Student: How can a nanobody grip a patch of β-strands where greasy side chains lie among charged and polar ones? That is the problem posed by the COQ10 START domain-containing protein from Polynucleobacter, a coenzyme Q-binding protein.

The target is: MAVLTLRRLDQVISKTILGIALLTTNLTVSADNLQDPFRVKANVVQQGDTFLITASYQSPLNQCQAYHFLTDYEAAKKVPGVIDSKATRHSDHKVLVERWAEEKILFFTIKLHTLIEYTEYPMKGTEFVQIKGDSKRFTGHWSILPNSSGTQIKYEGLLEPDSHLPMFILKYFIQNNLEDRFRFMAKMAADAQQLESACR

The starting nanobody is: QVQLAESGGGLVQPGGSLRLSCSASGGISRFHTTGWYRQAPGKQRELVASISKLAPGYTNYADSVKGRFTISRDNVEKRVYLEMNNLKPEDTAVYYCNAKAFGDEYWGQGTQVTVSS

The predicted pose of the binder on its target:
């Protein structure tokens, strides 16, 4: 059901591109200019049919707390756009995460379903790869960099979308929403209490 | 402990070519970014070229070497290469292999490149 909806929306979106891209430009500009206690940075670079997505934020969490936050895969359902996130531990440091998400591009809802394998590196971060799902390729890593103020959290991801939308439309949507998503995650991490007694 | 080893340095005439090679104990596949830095006498170490694990062909070059130097990665032989063409006297430096993952950073011991008549 949801996968079929995504393909139909791609066709409709292509026919209505003319006004949609211009409208979304005006909605996100102010967020980039605000004082940001988490120093969120986010960027997208296109290379052919792929996007290289980079982001970082400063967190007050220590390394242990940050690691537990990043590996709480089922808490991702609290992030805007994520409908559900179910984790199954496959081995000591391998976790399969099934994730359902929706993205609204102007008047249309795009539904995404992915199966992602995470490889955990305790206290350092994670690597991930989509093994099944609605993109042609999705892979990357999260890094935890301790510093005097807590930790800097870094994200690098490669995305090859499976969409009929022009790449410049997708790039614009990603760039204008990426920073807010990372700011939400940074706030969520900061609001979280120490999750393990060993981190206290 | 991770060990990086460089090879391929030496003396070459202006306009010549050299190929540097770097290997890592345990292979290069675990590193997110690998690359080359250089340091001339009395100068600070500078980035020459870097290559990402994630994006095939995503590379970054210093402006002074663009079009002359090519970085590449060979996961089968577990090596990173720097092909240096049209060498100039100002390319004379010690060249260092660099590798990064999860905020960890590793350096080789360096290999001397000298461009001289």

Tutor: It has to cover nonpolar surface while finding partners for the polar groups it buries. All structures and binding changes here are computed, not measured. Numbering runs sequentially along each chain, without an antibody scheme.

Initially, the binder's His32 in CDR1 hydrogen-bonds to the target's Glu127 and His141. In CDR2, Lys53 forms a salt bridge with target Glu127, Leu54 lies against target Thr139, Gly140, Glu156 and Gly157, and Tyr58 covers target Val45 and Leu52. In CDR3, Phe102 nestles among target Tyr121, Lys124 through Glu127, Trp142 and Ser143, while Asp104 pairs with target Lys124. Each candidate modifies the reference, the best binder so far.

Student: Does binding survive L54M+F102I+G103F+D104K intact?

Tutor: No, it is predicted to weaken sharply, with no reliable bound structure. Position 102 loses its ring, Gly103 gains bulk beside target Leu145, and a positive charge replaces the partner of target Lys124. Any of these, or the methionine, could contribute.

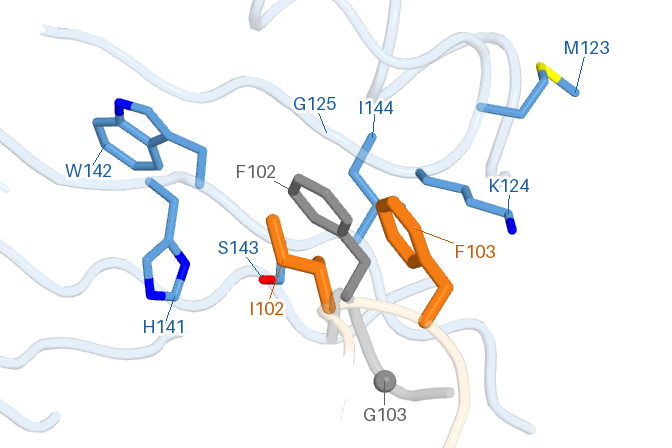
F102I and G103F overlaid on the reference pose near target Lys124, Trp142 and Ser143, with old side chains gray, new ones orange and target residues blue. The close-ups each come from a single predicted structure, whose polar contacts are dashed; the text follows the consensus of the predictions, so the two can differ.

Student: Is binding preserved, improved or reduced following H32G+K53G+G57M+F102Y?

Tutor: Greatly reduced, the model predicts, and it cannot place the binder convincingly. The new glycines remove both side chains that bond to target Glu127, so we cannot judge Tyr102 or Met57 separately.

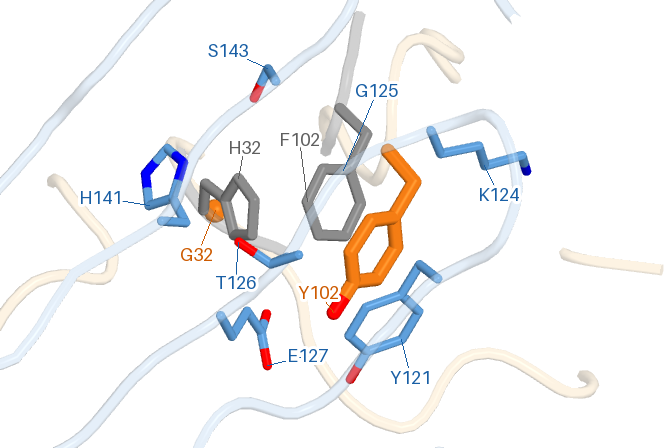
F102Y and H32G overlaid on the reference pose near target Tyr121, Glu127 and His141.

Student: Which word fits G103I+D104N, stronger or weaker?

Tutor: Much weaker in the prediction, again without a dependable pose. Asparagine cannot keep the salt bridge to target Lys124, and isoleucine may restrict a loop that needs glycine's flexibility.

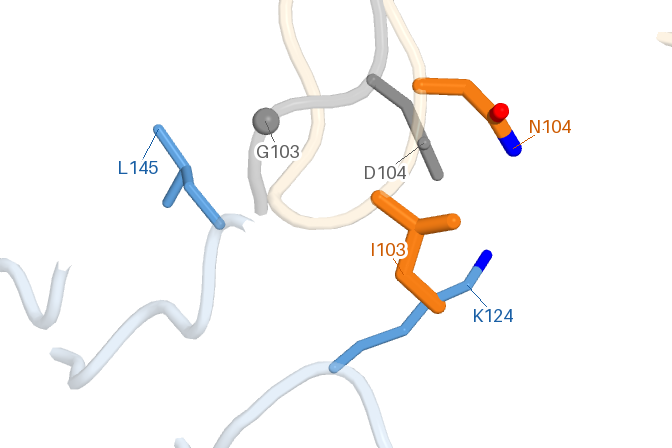
G103I and D104N overlaid on the reference pose beside target Lys124 and Leu145.

Student: Is A101L tolerated without loss of affinity?

Tutor: Yes, and predicted affinity even improves, making this the reference. Neither residue at this CDR3 position keeps steady contact with the target. Binder Tyr58 gains a hydrogen bond to the backbone of target Val45, but any link is indirect.

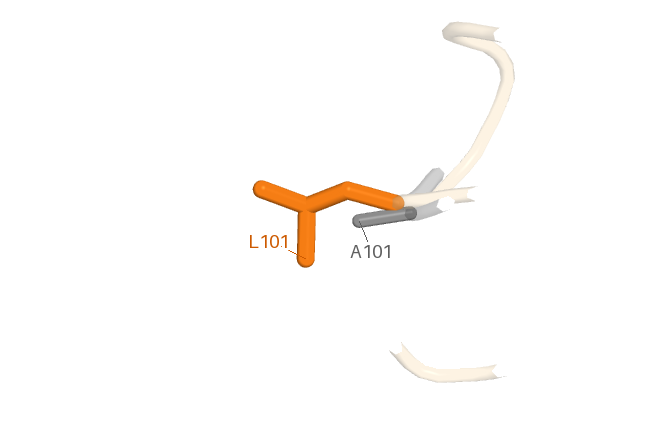
A101L, with no target residue close enough to draw.

Student: Does binding survive Y58I+F102V intact?

Tutor: No, computed binding weakens. Ile58 still touches target Val45, Gln47 and Leu52 but forfeits tyrosine's hydrogen bonds. Val102 reaches target His141 while losing Lys124, Thr126, Trp142 and Ser143, suggesting it is too small for the space. Binder His32 also loses its bond to target Glu127.

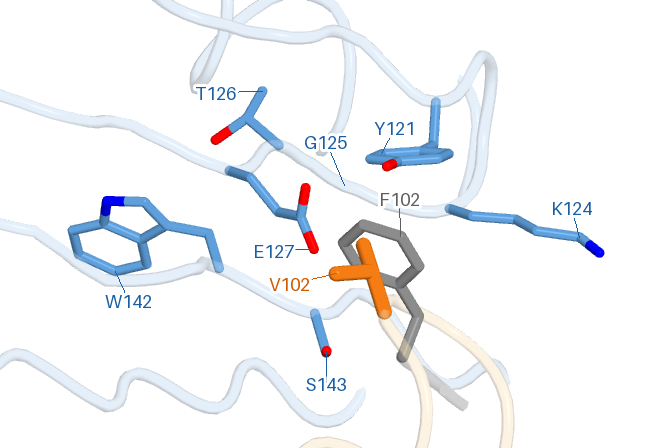
F102V among target Tyr121, Lys124, Glu127 and Trp142.

Student: Does R30H+S52T+A55G+Y58L preserve, improve or reduce binding?

Tutor: It improves predicted binding and becomes the reference. Leu58 keeps the nonpolar contact with target Val45 and Leu52, so tyrosine's hydrogen bonds seem dispensable here. Thr52 gives up serine's bond to target Glu156, Gly55 only grazes target Leu158, and His30 makes no lasting contact. Binder Lys53 regains its bridge to target Glu127, and Pro56 meets target Gln47, though binder Leu54 leaves target Thr139 and Gly140. No single replacement can take the credit.

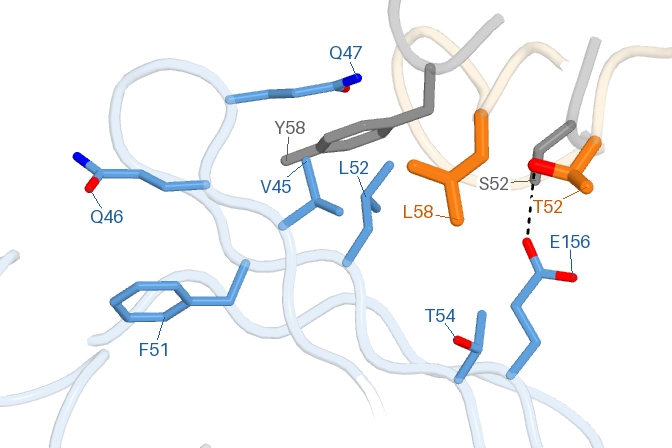
Y58L and S52T near target Val45, Gln47, Leu52 and Glu156.

Student: Is K53Y+L58S stronger or weaker?

Tutor: Far weaker by prediction, with no credible complex. Tyrosine lacks the charge to pair with target Glu127, and serine offers little to target Val45 and Leu52. Both losses probably matter.

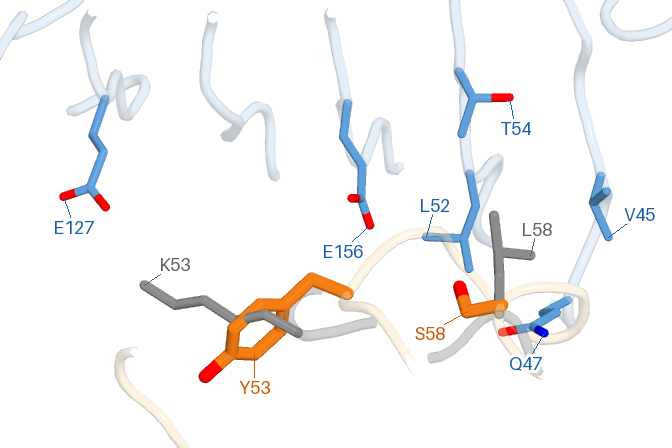
K53Y and L58S overlaid on the reference pose near target Val45, Leu52 and Glu127.

Student: Is E105Q tolerated without loss of affinity?

Tutor: Yes, with predicted affinity about unchanged. Neither side chain at this CDR3 position holds onto the target, which may explain the indifference. The reference keeps Glu105.

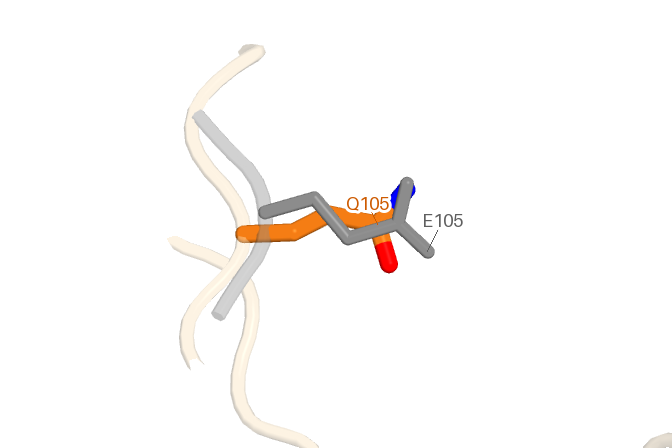
E105Q, with no target residue near enough to show.

Student: Does binding survive F102Q intact?

Tutor: No, modelled binding falls steeply and the pose becomes uncertain. This replacement comes alone, so it isolates Phe102. A flexible polar amide apparently cannot substitute for a flat, nonpolar ring against target Tyr121, Gly125 and Trp142.

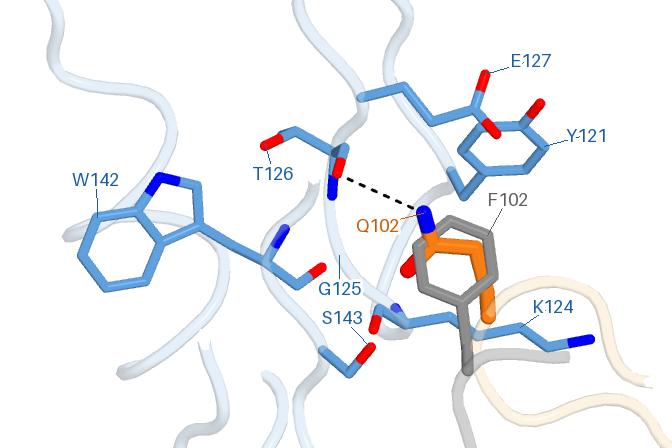
F102Q among target Tyr121, Gly125, Glu127 and Trp142.

Student: Is binding preserved, improved or reduced after L58T+D104Y?

Tutor: Heavily reduced in the model. Tyr104 hydrogen-bonds to target Gln63 and leans on target Lys124, but the salt bridge is gone. Thr58 loses target Val45 and only brushes target Leu52, while binder Gly57 loses its backbone bond to target Gln47. The new contacts apparently fail to compensate.

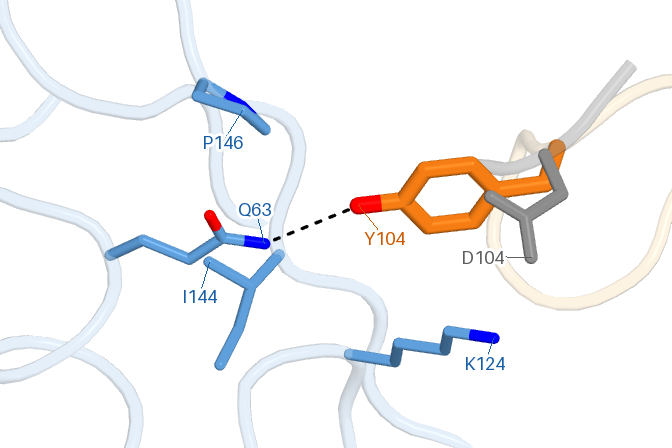
D104Y near target Gln63 and Lys124.

Student: Stronger or weaker for T52A+F102P?

Tutor: Much weaker, as computed, with no trustworthy pose. Binder Thr52 hardly reaches target Glu156, so the likelier cause is proline, which removes the ring's broad contact and constrains the CDR3 backbone.

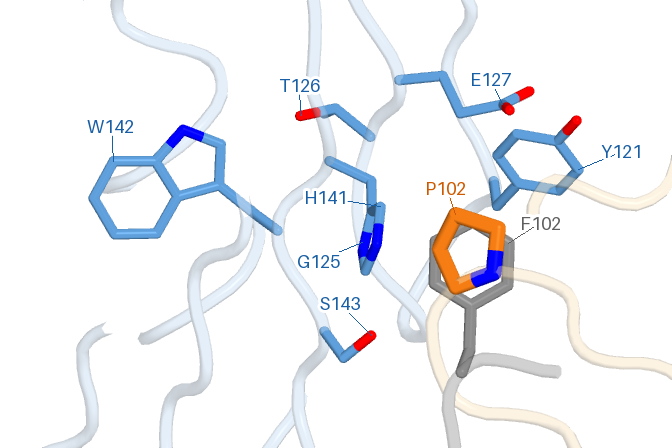
F102P near target Tyr121, Glu127, His141 and Trp142.

Student: Can the binder take T52L+L54F+P56K+G57D without losing affinity?

Tutor: No, much of the predicted affinity is lost. Phe54 adds target Leu52, Thr139 and Gly140 to its contacts, and the binder's new Leu52 also meets target Leu52. But Lys56 and Asp57 lose hold of target Gln47, binder Lys53 parts from target Glu127, and binder Leu58 leaves target Val45. Extra bulk may be displacing the loop.

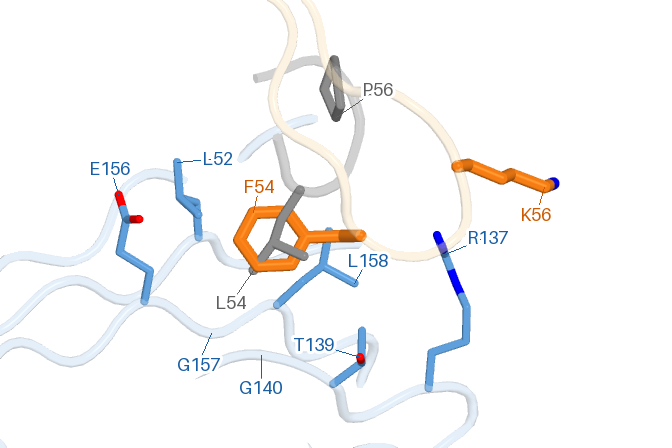
L54F and P56K near target Leu52, Arg137, Thr139 and Glu156.

Student: Does binding come through G55I+P56Q+L58W+F102H intact?

Tutor: No, it is expected to weaken greatly, and no clear pose emerges. Histidine is aromatic, but smaller and more polar than Phe102. Three larger residues may also crowd CDR2 near target Gln47, Leu52 and Leu158, so the cause is unresolved.

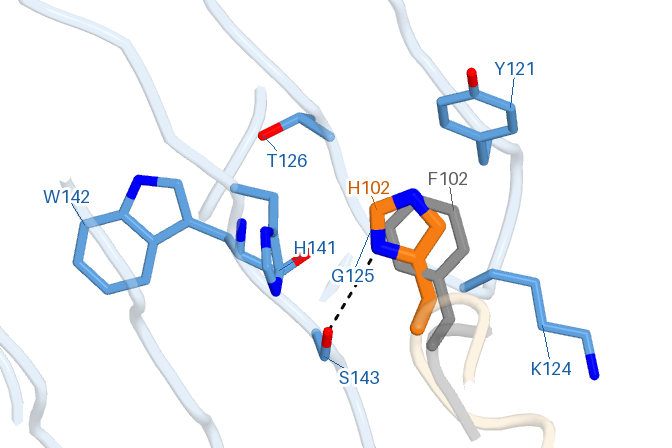
F102H near target Tyr121, Lys124, His141 and Trp142.

Student: Is binding preserved, improved or reduced with H30R+G57A?

Tutor: Reduced, according to the prediction. Ala57 keeps the backbone bond to target Gln47 and adds packing there, binder Leu58 picks up target Thr54, and position 30 still has no stable contact. The contacts do not explain this decline.

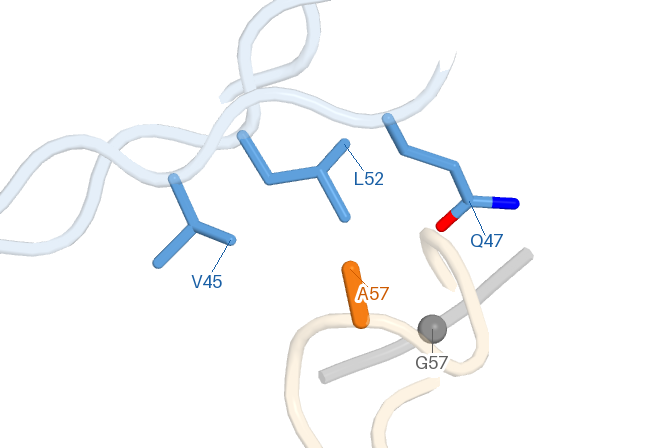
G57A near target Val45, Gln47 and Leu52, with the reference binder overlaid on the candidate's pose.

Student: Would you call L58D+F102S stronger or weaker?

Tutor: Far weaker in the model, which finds no convincing arrangement. Aspartate brings charge to the greasy target Val45 and Leu52, and serine probably leaves most of the ring's space empty.

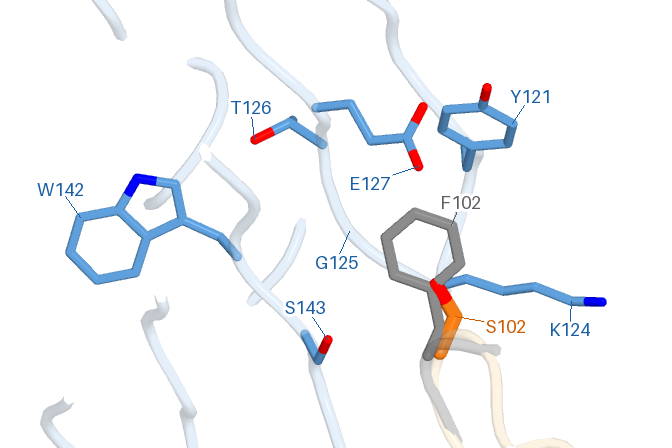
F102S overlaid on the reference pose near target Tyr121, Lys124 and Trp142.

Student: Is L54N+G55E+G57N+L58V tolerated without loss of affinity?

Tutor: No, computed affinity drops sharply, leaving the pose undetermined. Binder Leu54, which rests on target Glu156, Gly157 and Leu158, turns polar, and Leu58 shortens. Losing both glycines could also distort CDR2.

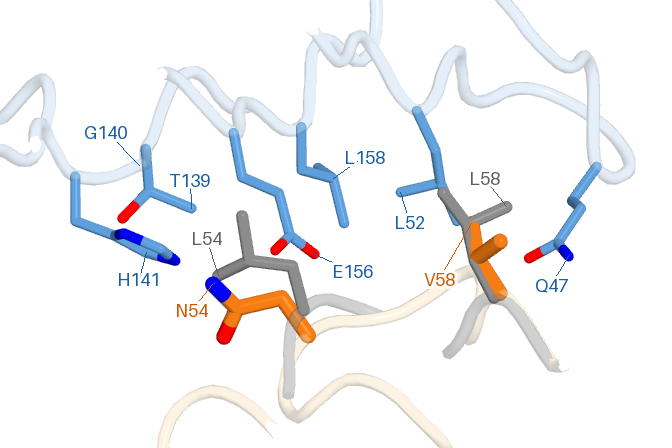
L54N and L58V overlaid on the reference pose near target Leu52, Glu156 and Leu158.

Student: Does binding survive P56L+K100E intact?

Tutor: Yes, and it is predicted to improve, giving a new reference. Leu56 still lies against target Gln47 and adds a backbone hydrogen bond to it, plausibly because leucine has the amide hydrogen that proline lacks. Position 100 has no steady target contact either way, though its charge reversal may contribute.

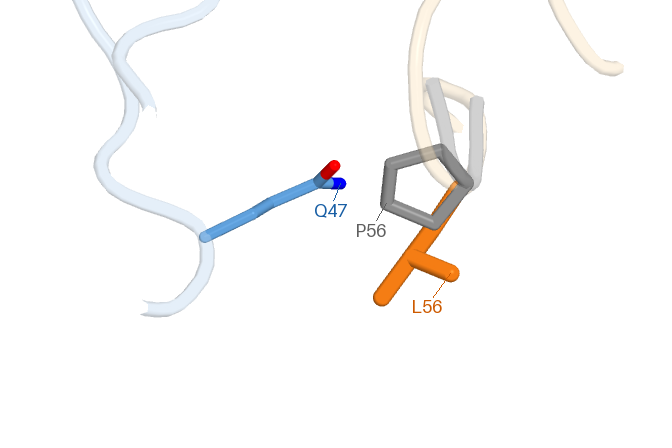
P56L beside target Gln47.

Student: Which design is best overall?

Tutor: That one, carrying R30H+S52T+A55G+P56L+Y58L+K100E+A101L. It has a confidently modelled interface and far better predicted binding than the start.

Its sequence is: QVQLAESGGGLVQPGGSLRLSCSASGGISHFHTTGWYRQAPGKQRELVASITKLGLGLTNYADSVKGRFTISRDNVEKRVYLEMNNLKPEDTAVYYCNAELFGDEYWGQGTQVTVSS

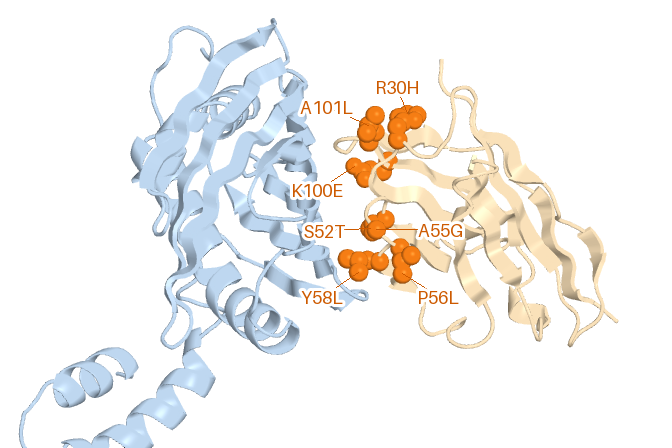
The final complex, with the target pale blue, the binder pale orange and side chains that differ from the start as orange spheres.

Student: So what does this target want from a binder?

Tutor: The predictions favor phenylalanine at binder position 102, against target Tyr121, Gly125 and Trp142; this has the most direct support. Around it they favor complementary polar groups: binder His32 for target Glu127 and His141, binder Lys53 for Glu127, and binder Asp104 for target Lys124. In CDR2, they favor leucine at 54 over target Glu156 through Leu158, leucine at 58 over target Val45 and Leu52, and Leu56 and Gly57 offering backbone bonds to target Gln47.

They disfavor small or polar residues at 102 and 58, broken salt bridges, and added bulk at the glycines in 55, 57 and 103, although most of that evidence comes from combined replacements.